Substitutions in a minibinder against a GNAT acetyltransferase

The target was an acetyltransferase (GNAT) domain-containing protein from Bacillota.

Target sequence: MTAYEIKAVQDAELDTCANVIRQSFLTVAKDFGLTPENCPSNGAFMKNERLLAEKEKGNLMYALYADDIIVGFAAIGKLPDGTFTIEKLAVLPEYRHNGYGRVLIDYAKEQIKRLGGTKISIGIIEENIVLKNWYMTNGFKSTGTKVFEHLPFTVGFMEYNL

Starting minibinder sequence: QRLSEIFGKPIPWKELKKELREEFSEEQVEALRYLFGLPPDSDKEVTLGEVLEKKKTKDFRDLLIFLRNQ

All structures and binding effects described here were computed, and none was tested by experiment.

Mutant 1. We began with L63H, in the binder's fifth helix, which ranked worse than the starting design. The leucine had rested against target F148, and histidine kept that contact, although farther away binder E27 lost its salt bridge to target R50 and binder E30 let go of target P40. A polar imidazole was probably a poorer partner than leucine for the greasy face of F148. We kept the leucine.

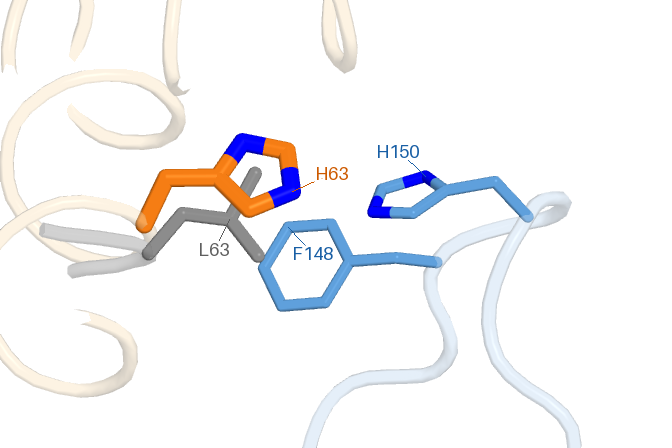
L63H is shown beside target F148 and H150, with the old side chain in gray, the new one in orange and the target's residues in blue. Here and below, any dashes link polar atoms that lie close in one sampled model; some don't hold up in repeat predictions, and the text doesn't count them.

Mutant 2. G37R, in a binder loop, underperformed the starting design in silico. The glycine's backbone had formed a hydrogen bond with target H150. Arginine preserved that bond and added a salt bridge to target E149, so the local contacts did not explain the result. Perhaps the loop preferred a conformation that glycine adopts easily, and the new charge pair could not repay that cost.

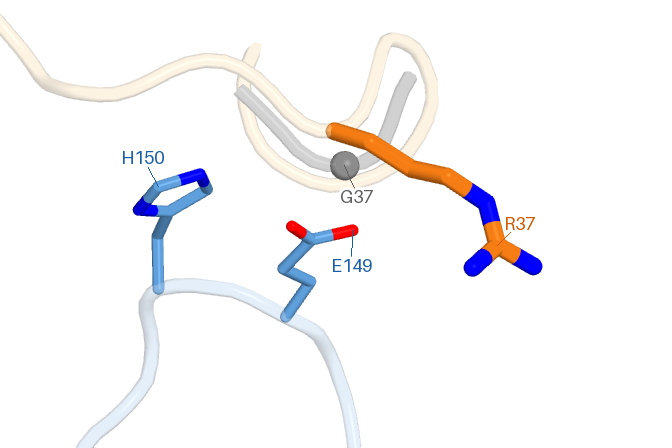
G37R is shown with target E149 and H150.

Mutant 3. Back in the fifth helix, F66L was predicted to diminish binding sharply. In the starting design, the phenyl ring lay across target G123, I124, I125, F153 and V155, a broad nonpolar patch. With leucine, the binder could not be placed reliably on the target, which left no new contacts to interpret. Leucine may have had an unsuitable shape for this patch, despite being hydrophobic.

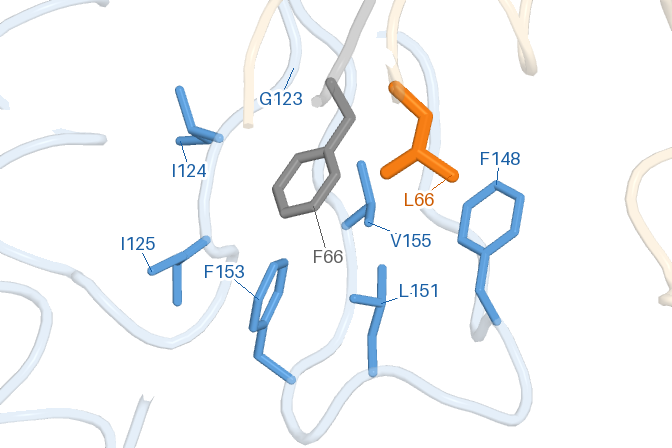
F66L is shown among target G123, I124, I125, F153 and V155.

Mutant 4. At the same position, F66W ranked far worse than the starting design. Again, no dependable arrangement of the complex emerged. Tryptophan retained the aromatic character of phenylalanine, but its larger ring system may have been hard to accommodate between target G123, I125 and F153. Phenylalanine stayed in place.

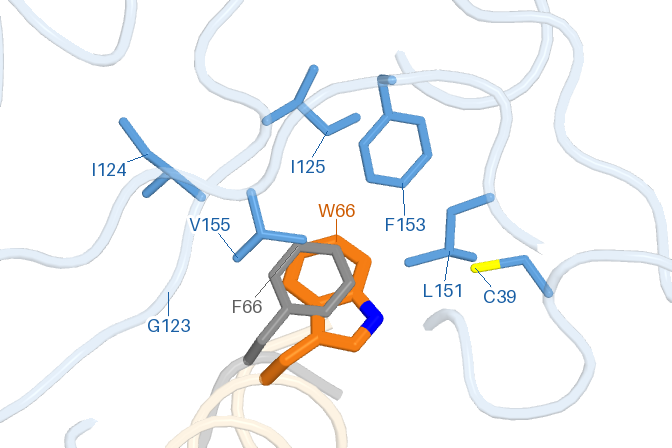
F66W appears with target C39, G123, I125, F153 and V155.

Mutant 5. Q70N, at the binder's C-terminus, outperformed the starting design in silico. Like glutamine, asparagine formed hydrogen bonds with the backbones of target G43 and G123, and a simple contact with target N42 became a hydrogen bond from the binder's backbone. Next door, binder N69 gained its own bond to the backbone of G123. Shortening the amide side chain by one methylene seemingly let the tail settle into a better bonding geometry. This became the best design so far.

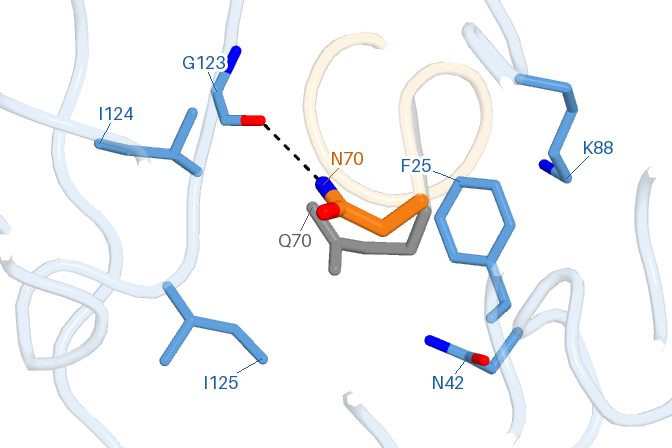
Q70N is shown near target N42, K88 and G123.

Mutant 6. Changing that residue again, N70T was expected to reduce affinity greatly relative to the best design so far. Threonine kept the backbone hydrogen bonds to target N42 and G43 but lost the one to target G123, and binder N69 lost a backbone bond to target K88. The likely reason was that threonine's short, branched side chain could not reach where both amides had. We retained asparagine.

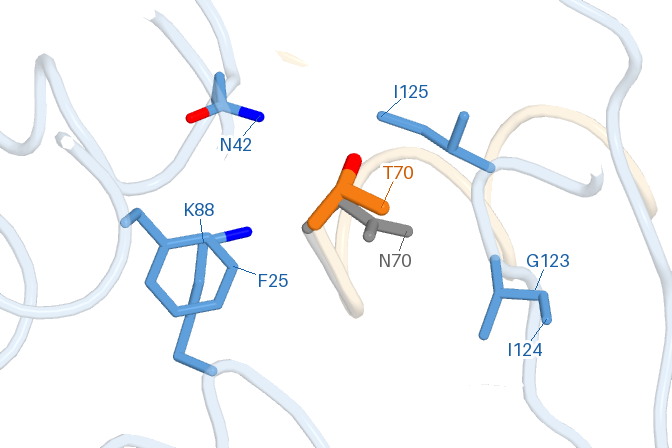
N70T is shown near target N42, K88 and G123.

Mutant 7. L63I ranked far below the best design so far. Isoleucine still met target F148, as leucine had, but the whole binder shifted. Binder E27 traded its salt bridge with target R50 for one with target K47, and binder E30 lost its hydrogen bond to the backbone of target S41. Moving the side chain's branch closer to the helix backbone may have changed how the binder sat, with consequences across the interface.

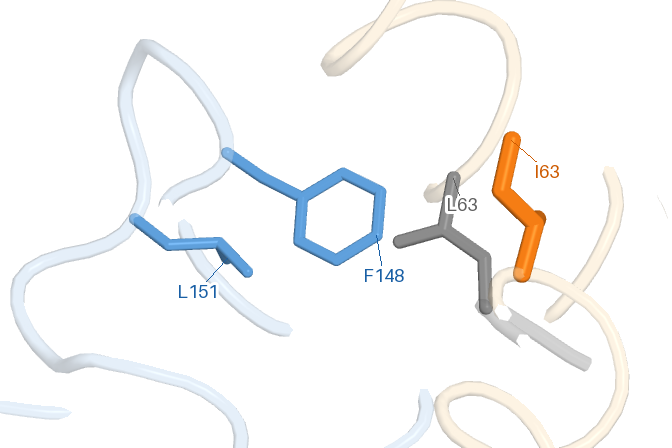
L63I appears beside target F148 and L151.

Mutant 8. K58W, also in the fifth helix, underperformed badly in silico. The lysine had only grazed target K146, and the tryptophan mutant yielded no trustworthy model of the complex. So faint an original contact could not explain so large a drop. A bulky ring may have crowded the nearby target surface or disturbed the binder itself, and we kept the lysine.

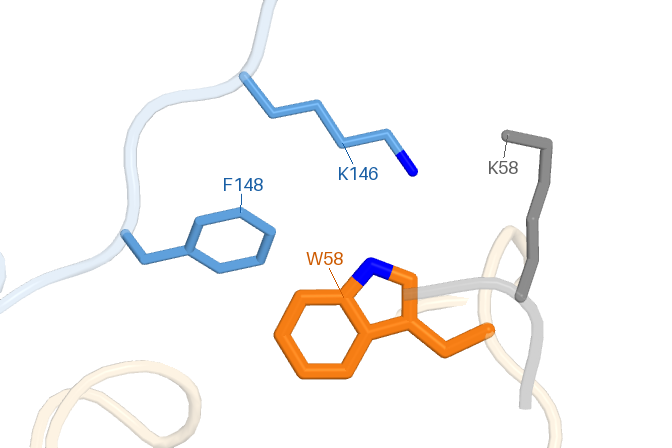
K58W, overlaid on the earlier design's pose, is shown with target K146 and F148.

Mutant 9. In the binder's third helix, E26I was predicted to boost binding. Glutamate had made only glancing contact with target S41 and R50, whereas isoleucine nestled against both and against target P40. Binder L35 also came into contact with target F148, though binder E30 lost its hydrogen bonds to S41 and binder D62 its salt bridge to target K146. Covering the proline ring and its neighbors with a nonpolar group apparently outweighed those losses. E26I joined Q70N in the best design so far.

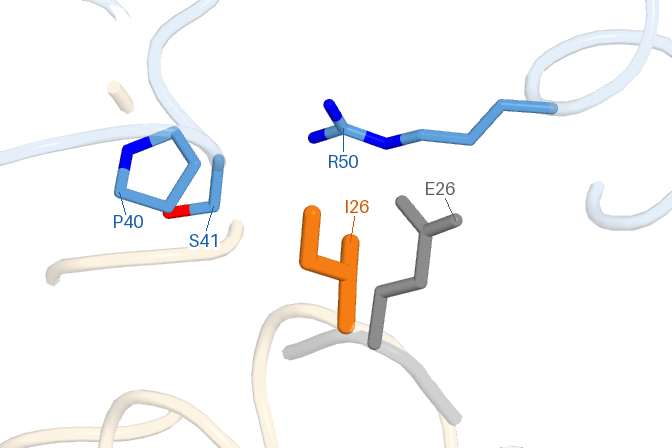
E26I is shown with target P40, S41 and R50.

Mutant 10. R68E, in the fifth helix, ranked far worse than that updated design. Arginine had formed a salt bridge with target E87, and glutamate put a negative charge beside the same carboxylate. The backbone hydrogen bond to target K88 survived, while binder L35 slipped away from target F148. Turning an attraction into a repulsion was the most plausible cause, and arginine stayed.

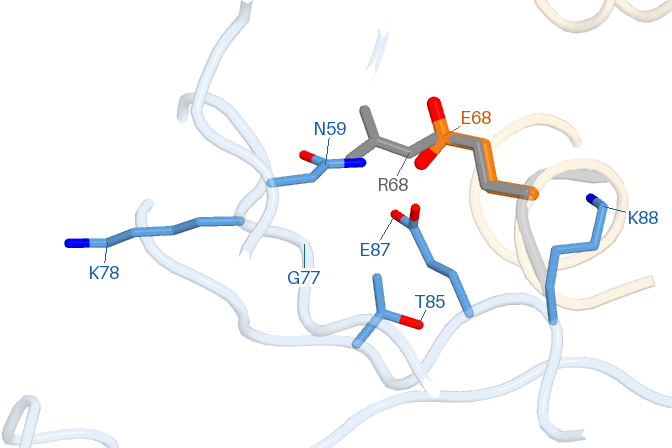
R68E appears with target N59, T85, E87 and K88.

Mutant 11. With F66V, the binder outperformed the best design so far in silico. Valine kept the contacts with target G123, F153 and V155 but gave up those with I124 and I125. Elsewhere, binder R68 gained a bond between its backbone and that of target K88, while binder G37 lost its bond to target H150. A compact side chain may have let the helix sit closer. Size alone could not explain why leucine had fared so poorly, so shape may have mattered, as may the substitutions adopted since then. We carried F66V forward with E26I and Q70N.

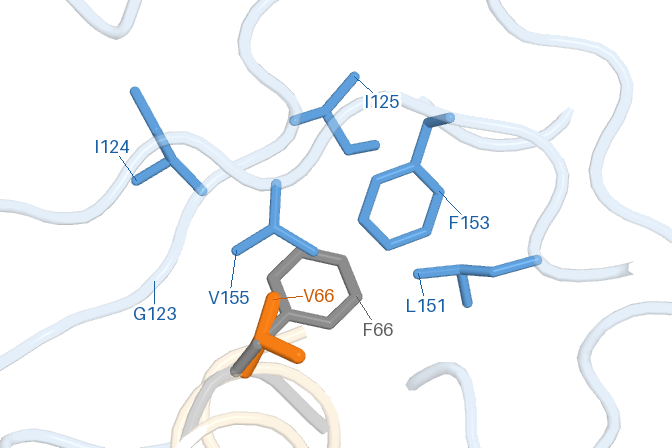
F66V is shown among target G123, I124, I125, F153 and V155.

Mutant 12. R61K left predicted binding essentially unchanged. From its place in the fifth helix, lysine did what arginine had done: it leaned on target L79, formed a salt bridge with target D81 and made a hydrogen bond to target T83. Either long, positively charged side chain seemed adequate here. With no clear gain, the arginine remained.

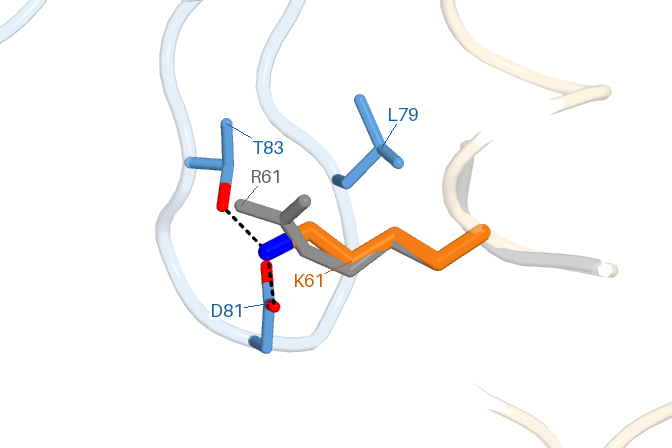
R61K is shown with target L79, D81 and T83.

Mutant 13. A steep loss of affinity was expected for L63F. Leucine had lain against target F148, and one might have imagined the two aromatic rings stacking, but the mutant had no reliably modeled position on the target. Taken with histidine and isoleucine, this suggested a site sensitive to leucine's particular size and shape.

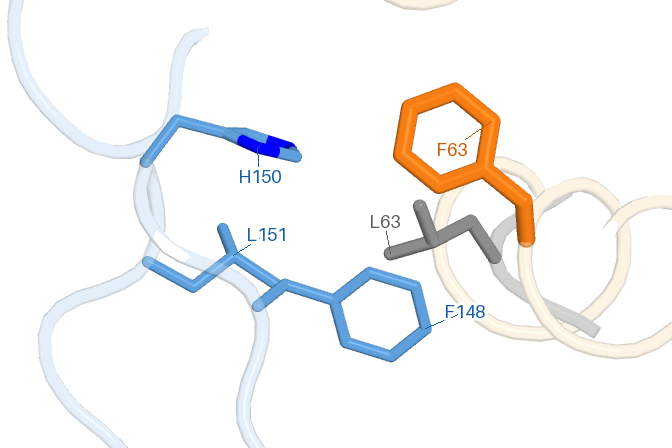
L63F appears beside target F148, H150 and L151.

Mutant 14. One residue along, L64M ranked about level with the best design so far. Leucine had no consistent contact with the target, and the longer, more flexible methionine only brushed target L79. Exchanging nonpolar side chains at the margin of the interface probably buried too little extra surface to matter, and the substitution was not adopted.

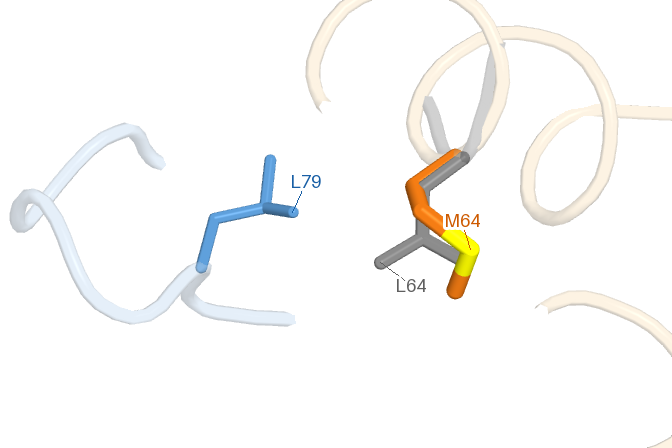
L64M is shown near target L79.

Mutant 15. Y34Q, in the third helix, was predicted to diminish binding severely. Tyrosine had served a double role, lying against target H150 and L151 while forming a hydrogen bond with the backbone of target N38. The glutamine mutant could not be positioned with any certainty. Glutamine can form hydrogen bonds too, but it presumably lacked the reach and broad, flat surface of the tyrosine, which we kept.

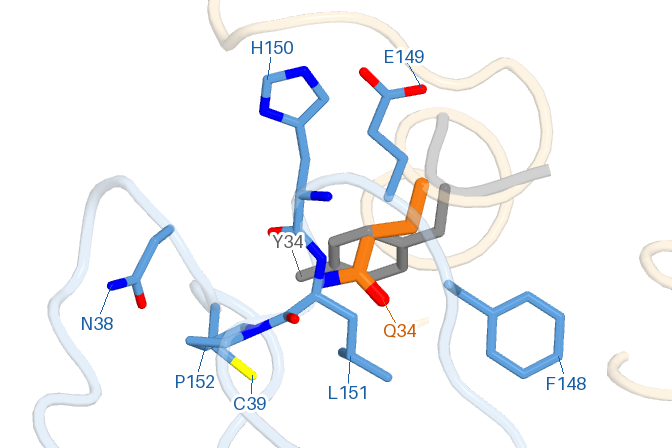
Y34Q, overlaid on the earlier design's pose, is shown with target N38, H150 and L151.

Mutant 16. The loop substitution L38F made no appreciable difference in silico. Leucine had just skimmed target H150, and phenylalanine did the same, with no contacts changing elsewhere. There appeared to be room for the ring but little for it to engage, so the best design so far stood.

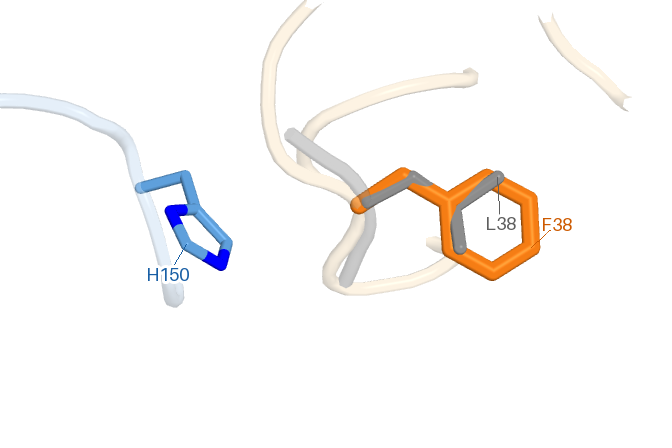
L38F is shown beside target H150.

Mutant 17. R68S ranked about the same as the best design so far. By this stage the arginine formed salt bridges with target E54 and E87. Serine gave these up, yet stayed in contact with E87 and kept the backbone hydrogen bonding to target K88. The salt bridges may have contributed little overall, since pairing charges means stripping water from them and restraining a flexible side chain. Arginine was retained.

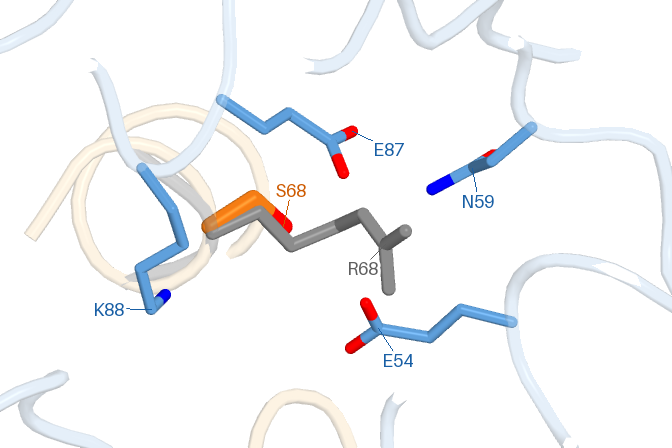
R68S appears with target E54, N59, E87 and K88.

Mutant 18. R68E, now tried in the design carrying F66V, was again expected to reduce affinity greatly. Glutamate lost the salt bridges and sat close to the like charge of target E87. It still bonded to target K88 through its backbone, but no longer to K88's own backbone. Because serine had been tolerated, the penalty probably came from introducing a negative charge more than from removing a positive one.

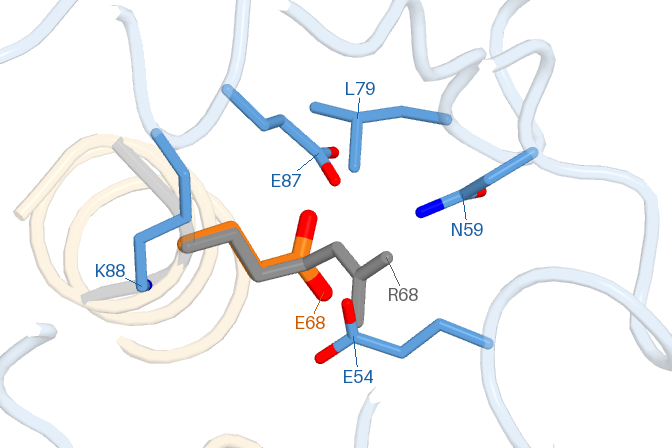
R68E is shown with target E54, L79, E87 and K88.

Mutant 19. R33L, in the third helix, underperformed the best design so far by a wide margin in silico. Arginine had reached the backbone of target N38 with a hydrogen bond, whereas leucine made no lasting contact with the target. Binder E30 gained contact with target C39 and hydrogen bonds to target S41, but these did not compensate. The long polar side chain may have helped hold the helix against this target loop, and we kept it.

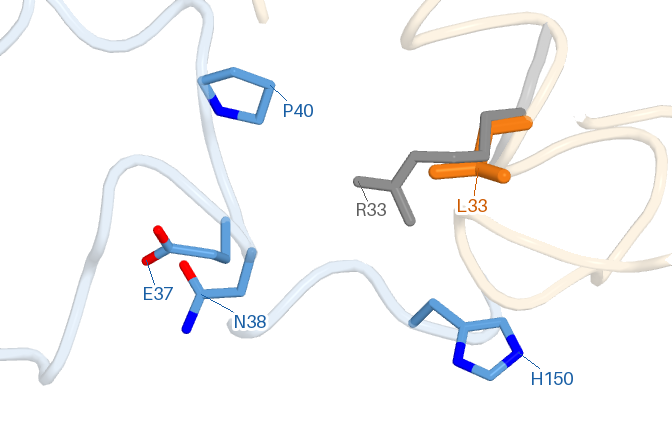
R33L is shown near target E37, N38, P40 and H150.

The best design overall was E26I+F66V+Q70N. It ranked far better than the starting design, and its interface was predicted with confidence.

Final sequence: QRLSEIFGKPIPWKELKKELREEFSIEQVEALRYLFGLPPDSDKEVTLGEVLEKKKTKDFRDLLIVLRNN

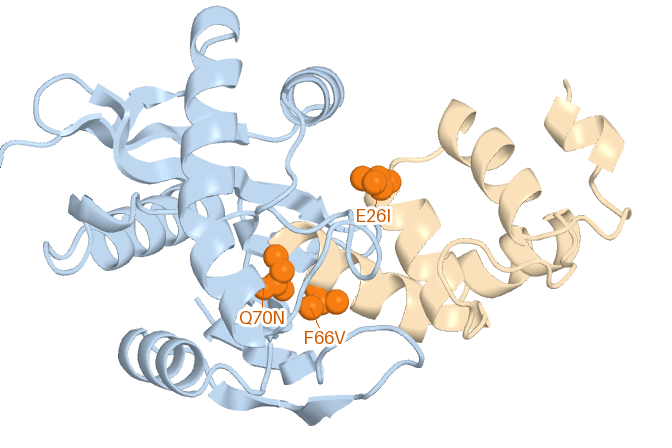
The whole final complex is shown with the target in pale blue, the binder in pale orange and the side chains of E26I+F66V+Q70N as orange spheres.

What, then, did this target want from a binder? Along the fifth helix and the tail, the predictions favored closely fitted nonpolar side chains together with hydrogen bonds to the target's backbone. Binder position 63 did best with leucine against target F148, and position 66 with valine against target G123, F153 and V155, while binder I65 covered target L79, S121 and I122. Position 70 favored an amide that reached the backbone of target G123, with asparagine ahead of glutamine, and binder N69 extended that bonding network. Position 61 accepted arginine or lysine opposite target D81. Position 68 accepted arginine or serine, both of which preserved the backbone pairing with target K88.

On the third helix, the predictions favored isoleucine at position 26 against target P40, S41 and R50, arginine at 33 to reach target N38, and tyrosine at 34 to link N38 with target H150 and L151. The following loop did better with glycine than arginine at 37, while the nonpolar exchanges at peripheral positions 38 and 64 were neutral.

The predictions argued against a negative charge at binder position 68, tryptophan at 58 or 66, and shorter side chains that gave up the contacts of 33 and 34. They also warned against assuming that a similar residue would be a safe one, since isoleucine at 63, leucine at 66 and threonine at 70 each brought a large loss in predicted binding.